# Mutating a minibinder against a Roseibium truncated hemoglobin

The starting design is a 65-residue, three-helix minibinder that lies across a patch of helices and loops on a group 1 truncated hemoglobin from Roseibium.

Target sequence: MTGSKQTLYEKYGGFPGVRQVVTEFYERALDNDVVGHFFEDVNMARLIDHQTKMIAGLLGGPVEVSDARLAMAHAHLEVGHHHFDEIALILNETLTDAGFEKQDRVKAIAAVEARRSVIVRRSKAA

Starting binder: DEKLDELFDLAAQAIKEGDEIFFEMMVFSITIYGRSIGYFKGLDNPEEKENEIFREAYKRFRRLQ

This is the structural model for those sequences.
Amino acid sequence: MTGSKQTLYEKYGGFPGVRQVVTEFYERALDNDVVGHFFEDVNMARLIDHQTKMIAGLLGGPVEVSDARLAMAHAHLEVGHHHFDEIALILNETLTDAGFEKQDRVKAIAAVEARRSVIVRRSKAA
Amino acid sequence: DEKLDELFDLAAQAIKEGDEIFFEMMVFSITIYGRSIGYFKGLDNPEEKENEIFREAYKRFRRLQ
């Protein structure tokens, strides 16, 4: 059994390991019928670079990510719960294929799920 | 557009604070939202859209000075 004061970031290879996961995640997300439209005409290399930093932070790496700033950045993007659900499914599949142990996938998904309320559209018109 | 103004002001604030991660989040947000309202009319690719975002964000950053 892995004892652990080690972060998931450290366990799974630091920035290079996280970048591999994020890259594979976005390859799947781009092809996904539910969420792929968000990434049309987006500079994916730039997106993958900054998302690697953000995900590293969520996994205990040396990056701080403000929930308030996440909310500001998503405020007008019309992300619904069904979009967030699909993102979480894609991420879990990606982590599984990357060899994350089950307990670690649960922790990673929980960290992402904790941001649902700040990413999903806060108020709909009427 | 009021929502787009808000996003650009946040991008400019990120520049002022040197918050690179937040700035990149705002570039992504502006790309998606701006596309939905036709802001990038006449621009053909992601690089041109980014350059327009950088130009406008820097312009607003200068006003904050």
């Amino acid at each position: 059994m892995t004892g652990s004061k080690q972060t998931l970031y450290e366990k799974y290879g630091g920035f290079p390991g996280v970048r591999q996961v994020v890259t594979e995640f976005y390859e799947r997300a781009l092809d996904n019928d539910v969420v792929g439209h968000f990434f049309e005409d987006v500079n994916m290399a730039r997106l993958i670079d900054h998302q690697t930093k953000m995900i590293a932070g969520l996994l205990g790496g040396p990056v701080e990510v403000s929930d308030a700033r996440l909310a500001m950045a998503h405020a007008h993007l019309e992300v619904g719960h069904h979009h967030f659900d699909e993102i979480a499914l894609i991420l879990n599949e990606t982590l599984t294929d990357a060899g994350f142990e089950k307990q670690d996938r649960v922790k990673a998904i929980a960290a992402v799920e904790a941001r649902r309320s700040v990413i999903v559209r806060r108020s709909k018109a009427a | 557009d009021e929502k787009l103004d808000e996003l650009f002001d946040l991008a400019a604030q990120a520049i002022k604070e040197g918050d690179e991660i937040f700035f990149e989040m705002m570039v992504f947000s502006i790309t998606i939202y701006g596309r939905s309202i036709g802001y990038f009319k006449g621009l053909d690719n992601p690089e041109e859209k980014e350059n327009e975002i950088f130009r406008e964000a820097y312009k607003r950053f200068r006003r904050l000075q």

Binder helix 2 fills the middle of the interface. Its F22, M25 and S29 sit along the target's helical stretch from R69 to A73, while F28 rests against target F39, V42 and L47. On one flank, helix 1 gathers K3, E6 and L7 around target H76, and binder E17 and D19 form salt bridges with target R69. On the other, helix 3 meets target D41, V42, N43 and R46.

All structures and binding outcomes here are computational estimates, and none has been measured. Each variant is built from, and compared with, the best design so far, called the reference. Mutations always refer to the binder.

## F22K

F22K is predicted to bind far worse than the reference. In helix 2, F22 lies against target R69 and M72, and with lysine there the binder has no reliable placement. A likely reason is that a broad hydrophobic ring gives way to a positive charge beside an arginine.

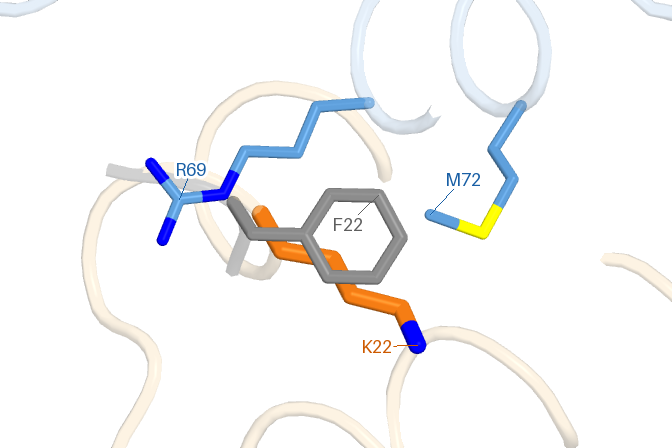
F22K beside target R69 and M72, with the old side chain gray, the new one orange and target residues blue. Here and below, any dashes link polar atoms that lie close in one sampled model; the text follows the consensus of the predictions, so the two can differ.

## L7Q, S29W and R35Y

Together, L7Q, S29W and R35Y sharply reduce predicted affinity. In the reference, L7 touches target H76, S29 hydrogen-bonds to the backbone of target A73, and R35 bonds to the backbone of target H37 and E40. The variant has no convincing bound arrangement. Tryptophan may be too large for the serine's place, but any of the three mutations could contribute.

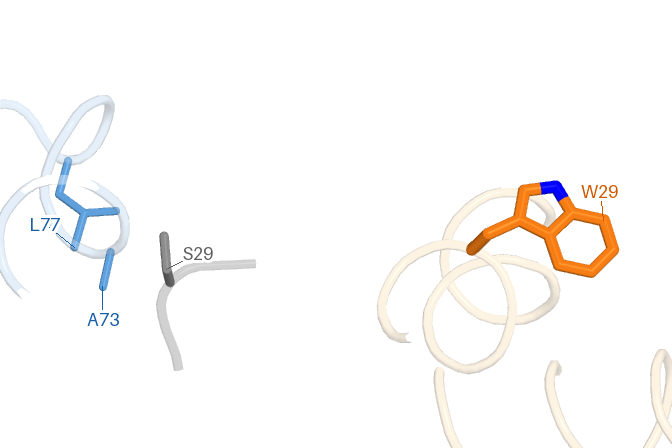
S29W near target A73 and L77, with the variant laid onto the reference pose.

## S29L

The S29L variant is expected to engage the target far less strongly than the reference, and its position on the target is uncertain. Leucine cannot make serine's side-chain hydrogen bond to target A73, and it needs more room. Helix 2 probably approaches the target too closely here to accept that bulk.

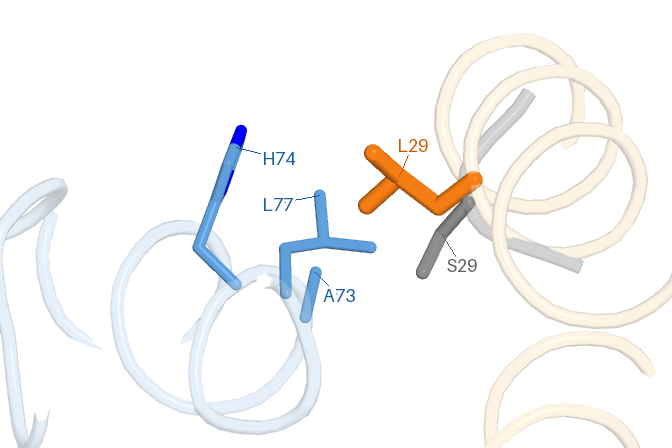
S29L with target A73, H74 and L77.

## R62L

The prediction classes R62L as affinity-enhancing. Neither arginine nor leucine makes a lasting target contact from this helix 3 position. Elsewhere, binder F28 gains packing against target R46 and H50 while leaving F39, and binder I21 loses its packing against target K53. The effect seems indirect, and the contacts do not establish its cause. R62L is carried forward in the new reference.

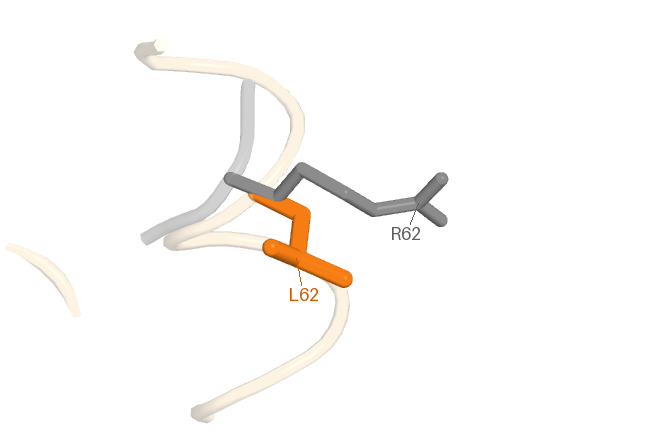
R62L, with no target residue near enough to be drawn.

## S29Y

Once S29Y is introduced, the modelled binding becomes far weaker. The small serine that bonds to target A73 is replaced by an aromatic ring, and no dependable complex emerges. Tyrosine retains a hydroxyl but holds it much farther from the backbone. As with leucine, crowding is a plausible explanation.

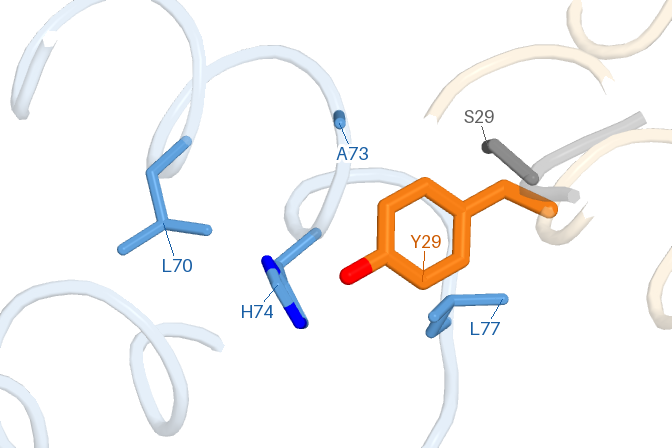
S29Y among target L70, A73, H74 and L77.

## M25L and R35K

The computed effect of M25L with R35K is strongly unfavorable. L25 keeps methionine's contacts with target M54, L70 and A73 but loses R69. K35 trades arginine's hydrogen bonds to the target backbone for salt bridges with target E40 and D41, and binder T31 picks up contacts with target D41 and V42.

These new contacts do not rescue the variant. Methionine's flexible reach or arginine's backbone bonding may matter more, though the pair cannot be separated here.

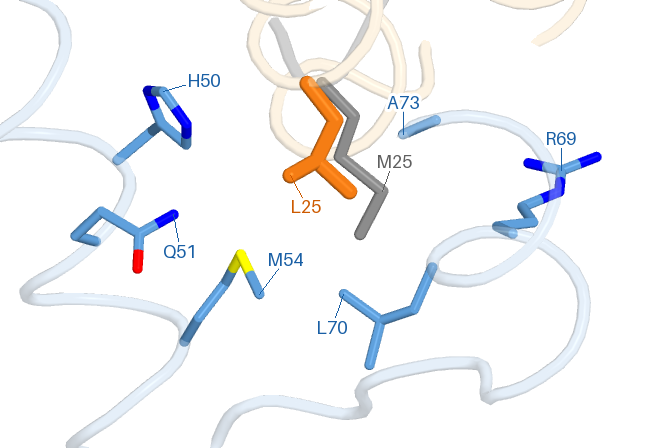
M25L surrounded by target H50, Q51, M54, R69, L70 and A73.

## D19S and K49E

Predicted binding for D19S with K49E falls far below that of the reference. Loop residue D19 pairs with target R69, and K49 in helix 3 pairs with target D41. The variant removes the first charge, reverses the second and cannot be placed with confidence. Lost charge complementarity on both flanks is a reasonable inference.

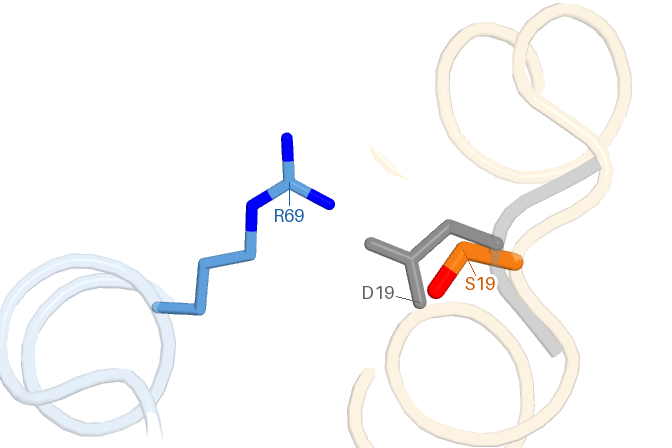
D19S near target R69, with the variant superimposed on the reference pose.

## F22D and E50D

F22D and E50D together greatly lower computed affinity. D22 still touches target R69 but loses M72, while the shorter D50 keeps the hydrogen bond to target N43 and the salt bridge with target R46, giving up only its packing on N43. The missing ring is a natural suspect given F22K, but E50D may share the cost.

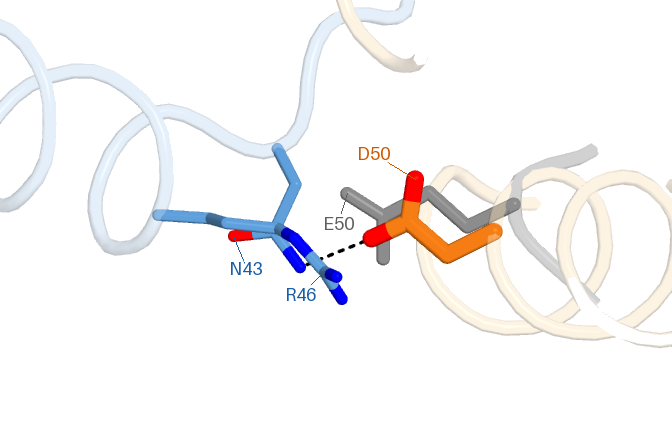
E50D with target N43 and R46.

## L7Y and S29A

The variant carrying L7Y and S29A is predicted to hold the target more strongly than the reference. Where L7 touches only target H76, Y7 lies against A73, H76 and L77 and hydrogen-bonds to the backbone of A73 and H76. A29 gives up serine's hydrogen bond, stays against target A73 and adds L77.

Tyrosine may take over the bonding to that backbone while alanine preserves a close fit, although neither can be credited alone. Both mutations join R62L in the reference.

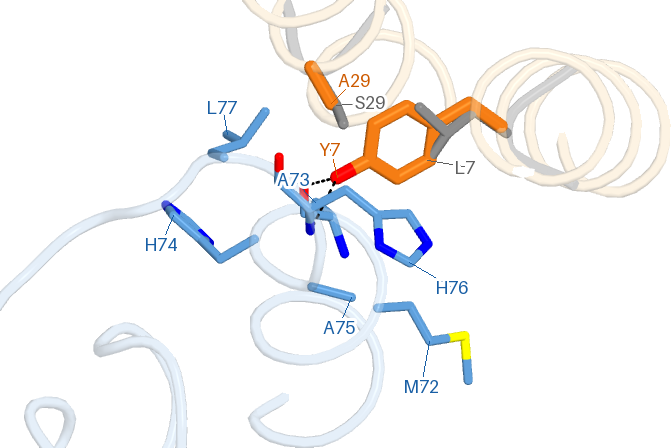
L7Y and S29A along target residues M72 to L77.

## D19E, F22Y and K49N

D19E, F22Y and K49N are jointly predicted to be strongly affinity-reducing, and the variant finds no well-defined pose. The mutations lengthen the acid paired with target R69, add a hydroxyl to the ring against target R69 and M72, and remove the charge facing target D41. Which of these does the damage is unresolved.

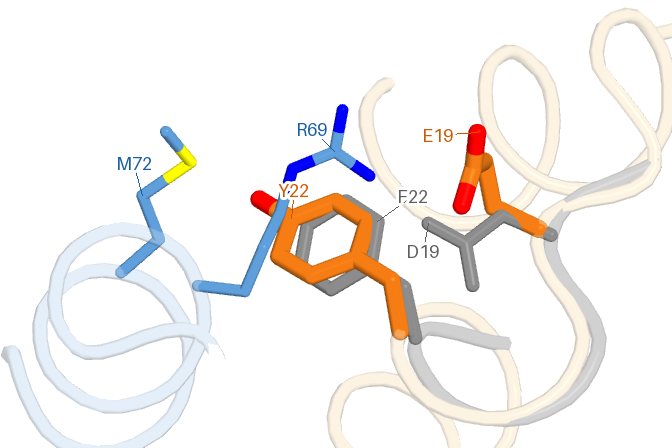
F22Y and D19E near target R69 and M72, with the variant laid onto the reference pose.

## F22L

With F22L, the design is expected to become a much weaker binder. L22 keeps contact with target R69 but no longer reaches M72. Binder E17 also loses its salt bridge to target R69, and A29 leaves target L77, while binder T31 and R35 gain contacts around target D41. Hydrophobicity alone appears insufficient at position 22, where the ring's size and flat shape probably matter.

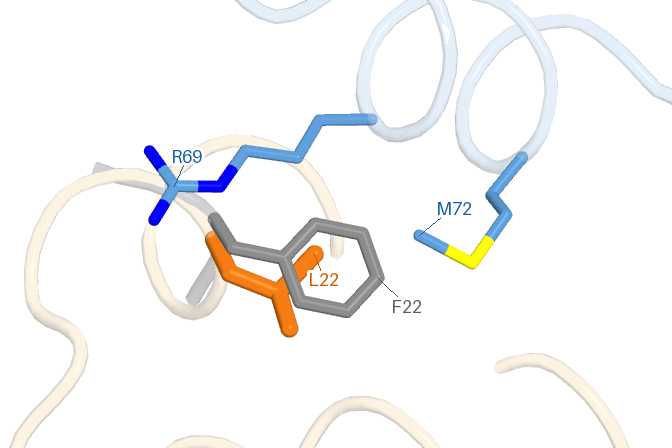
F22L beside target R69 and M72.

## E6K

E6K has a large unfavorable effect on modelled binding. In helix 1, E6 rests against target H76 and hydrogen-bonds to it, whereas K6 makes no persistent target contact. Glutamate can accept a hydrogen bond from histidine and a charged lysine cannot, which may account for the loss.

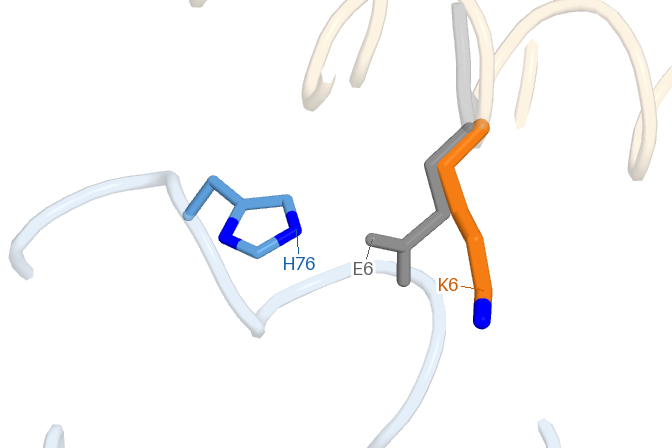
E6K with target H76.

## F22K alongside L7Y, S29A and R62L

On this background too, F22K is predicted to bind far worse than the reference. The ring that covers target R69 and M72 is gone, and the complex is again poorly defined. The mutations gathered so far apparently cannot compensate.

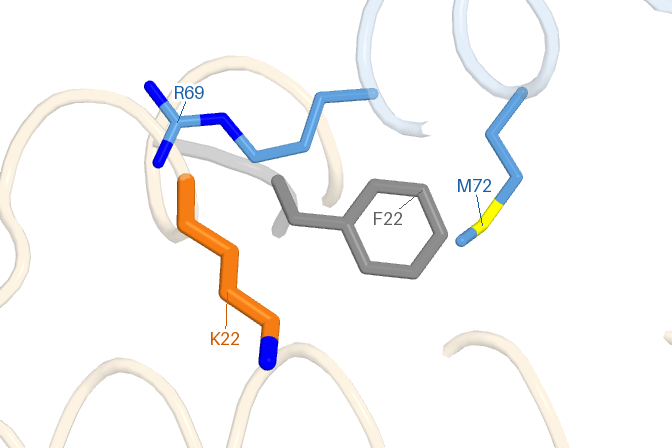
F22K next to target R69 and M72.

## K3E

The K3E mutation greatly reduces predicted affinity. Both side chains touch target H76 from helix 1, and binder T31 gains a contact with target V42, so the contacts do not explain the result. One possibility is that another acid near binder E6 unsettles this end of the helix.

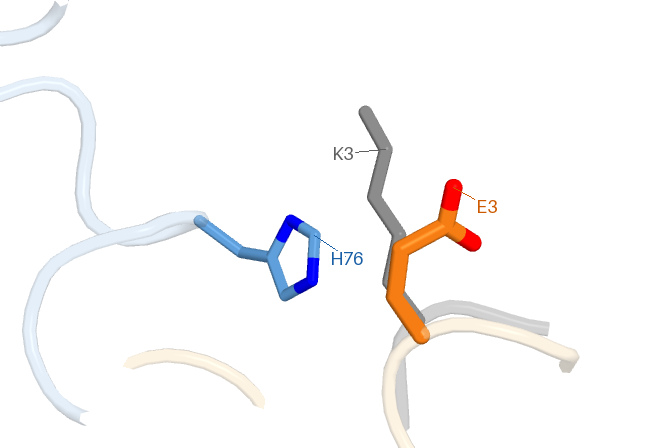
K3E beside target H76.

## Y7V

The Y7V variant is computed to engage the target far less strongly than the reference, with no trustworthy bound pose. Valine lacks both the reach to cover target A73, H76 and L77 and the hydroxyl that bonds to the backbone there. It also suits helices less well. This supports a role for Y7, though it does not isolate the earlier gain over leucine.

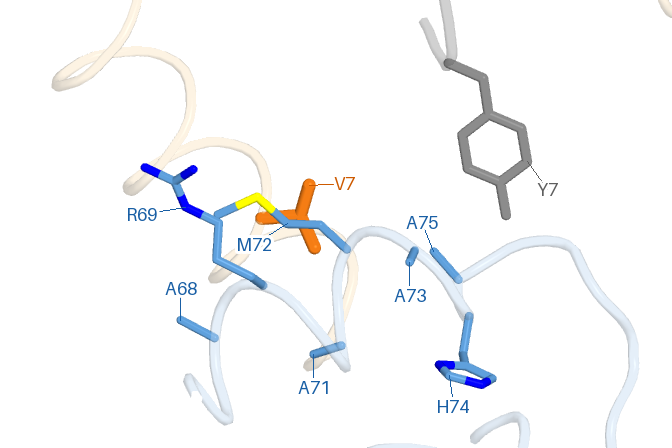
Y7V near target M72, A73, H74 and A75, with the variant superimposed on the reference pose.

## I21L, V27L and E52K

I21L, V27L and E52K together are predicted to be affinity-enhancing. In helix 2, I21 only grazes target H50, M54 and V63, whereas L21 settles against H50, K53 and M54. L27 just brushes target R46, and position 52 in helix 3 has no steady target contact before or after.

Binder E24 moves its salt bridge from target R46 to K53 and gains a hydrogen bond to target H50, while M25 loses target A73. Leucine branches farther from the backbone than isoleucine and may fit this surface better, but the gain belongs to the set. All three are kept.

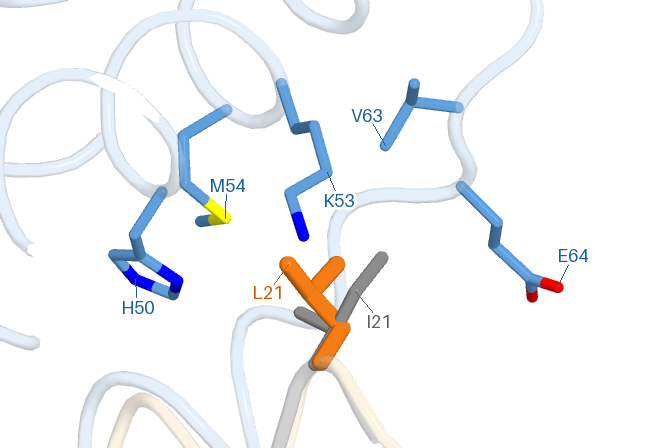
I21L with target H50, K53, M54, V63 and E64.

## The resulting design

The best design carries L7Y, I21L, V27L, S29A, E52K and R62L. It is predicted to bind far better than the start, with a confidently modelled interface.

Final binder: DEKLDEYFDLAAQAIKEGDELFFEMMLFAITIYGRSIGYFKGLDNPEEKENKIFREAYKRFLRLQ

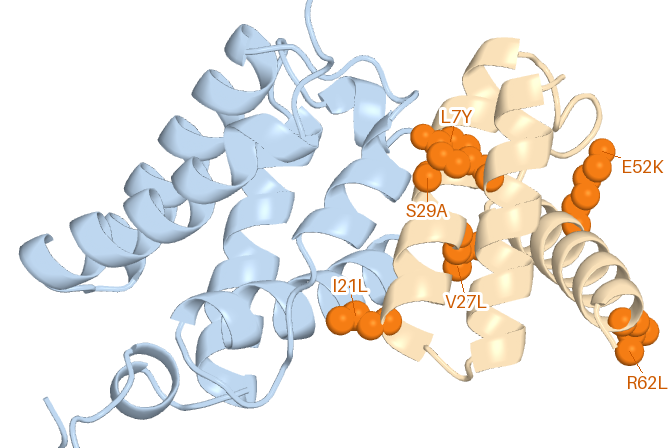
The whole final complex, with the target pale blue, the binder pale orange and side chains that differ from the start as orange spheres.

## What this target wants from a binder

The predictions favor a closely fitting, largely hydrophobic helix 2, with phenylalanine at position 22 against target R69 and M72 and a small residue at 29 against target A73. Leucine at 21 and methionine at 25 cover target M54, though their support comes only from combined mutations. Around target H76, they favor tyrosine at binder position 7 to pack and bond to the backbone, glutamate at 6 and lysine at 3.

At the edges, the best design keeps E17 and D19 opposite target R69, R35 against target E40, K49 opposite target D41 and E50 opposite target R46. The predictions argue against bulk at position 29, replacing F22, shrinking Y7 to valine and reversing the charges at 3 or 6. More tentatively, they also argue against disturbing the charged contacts at the edges.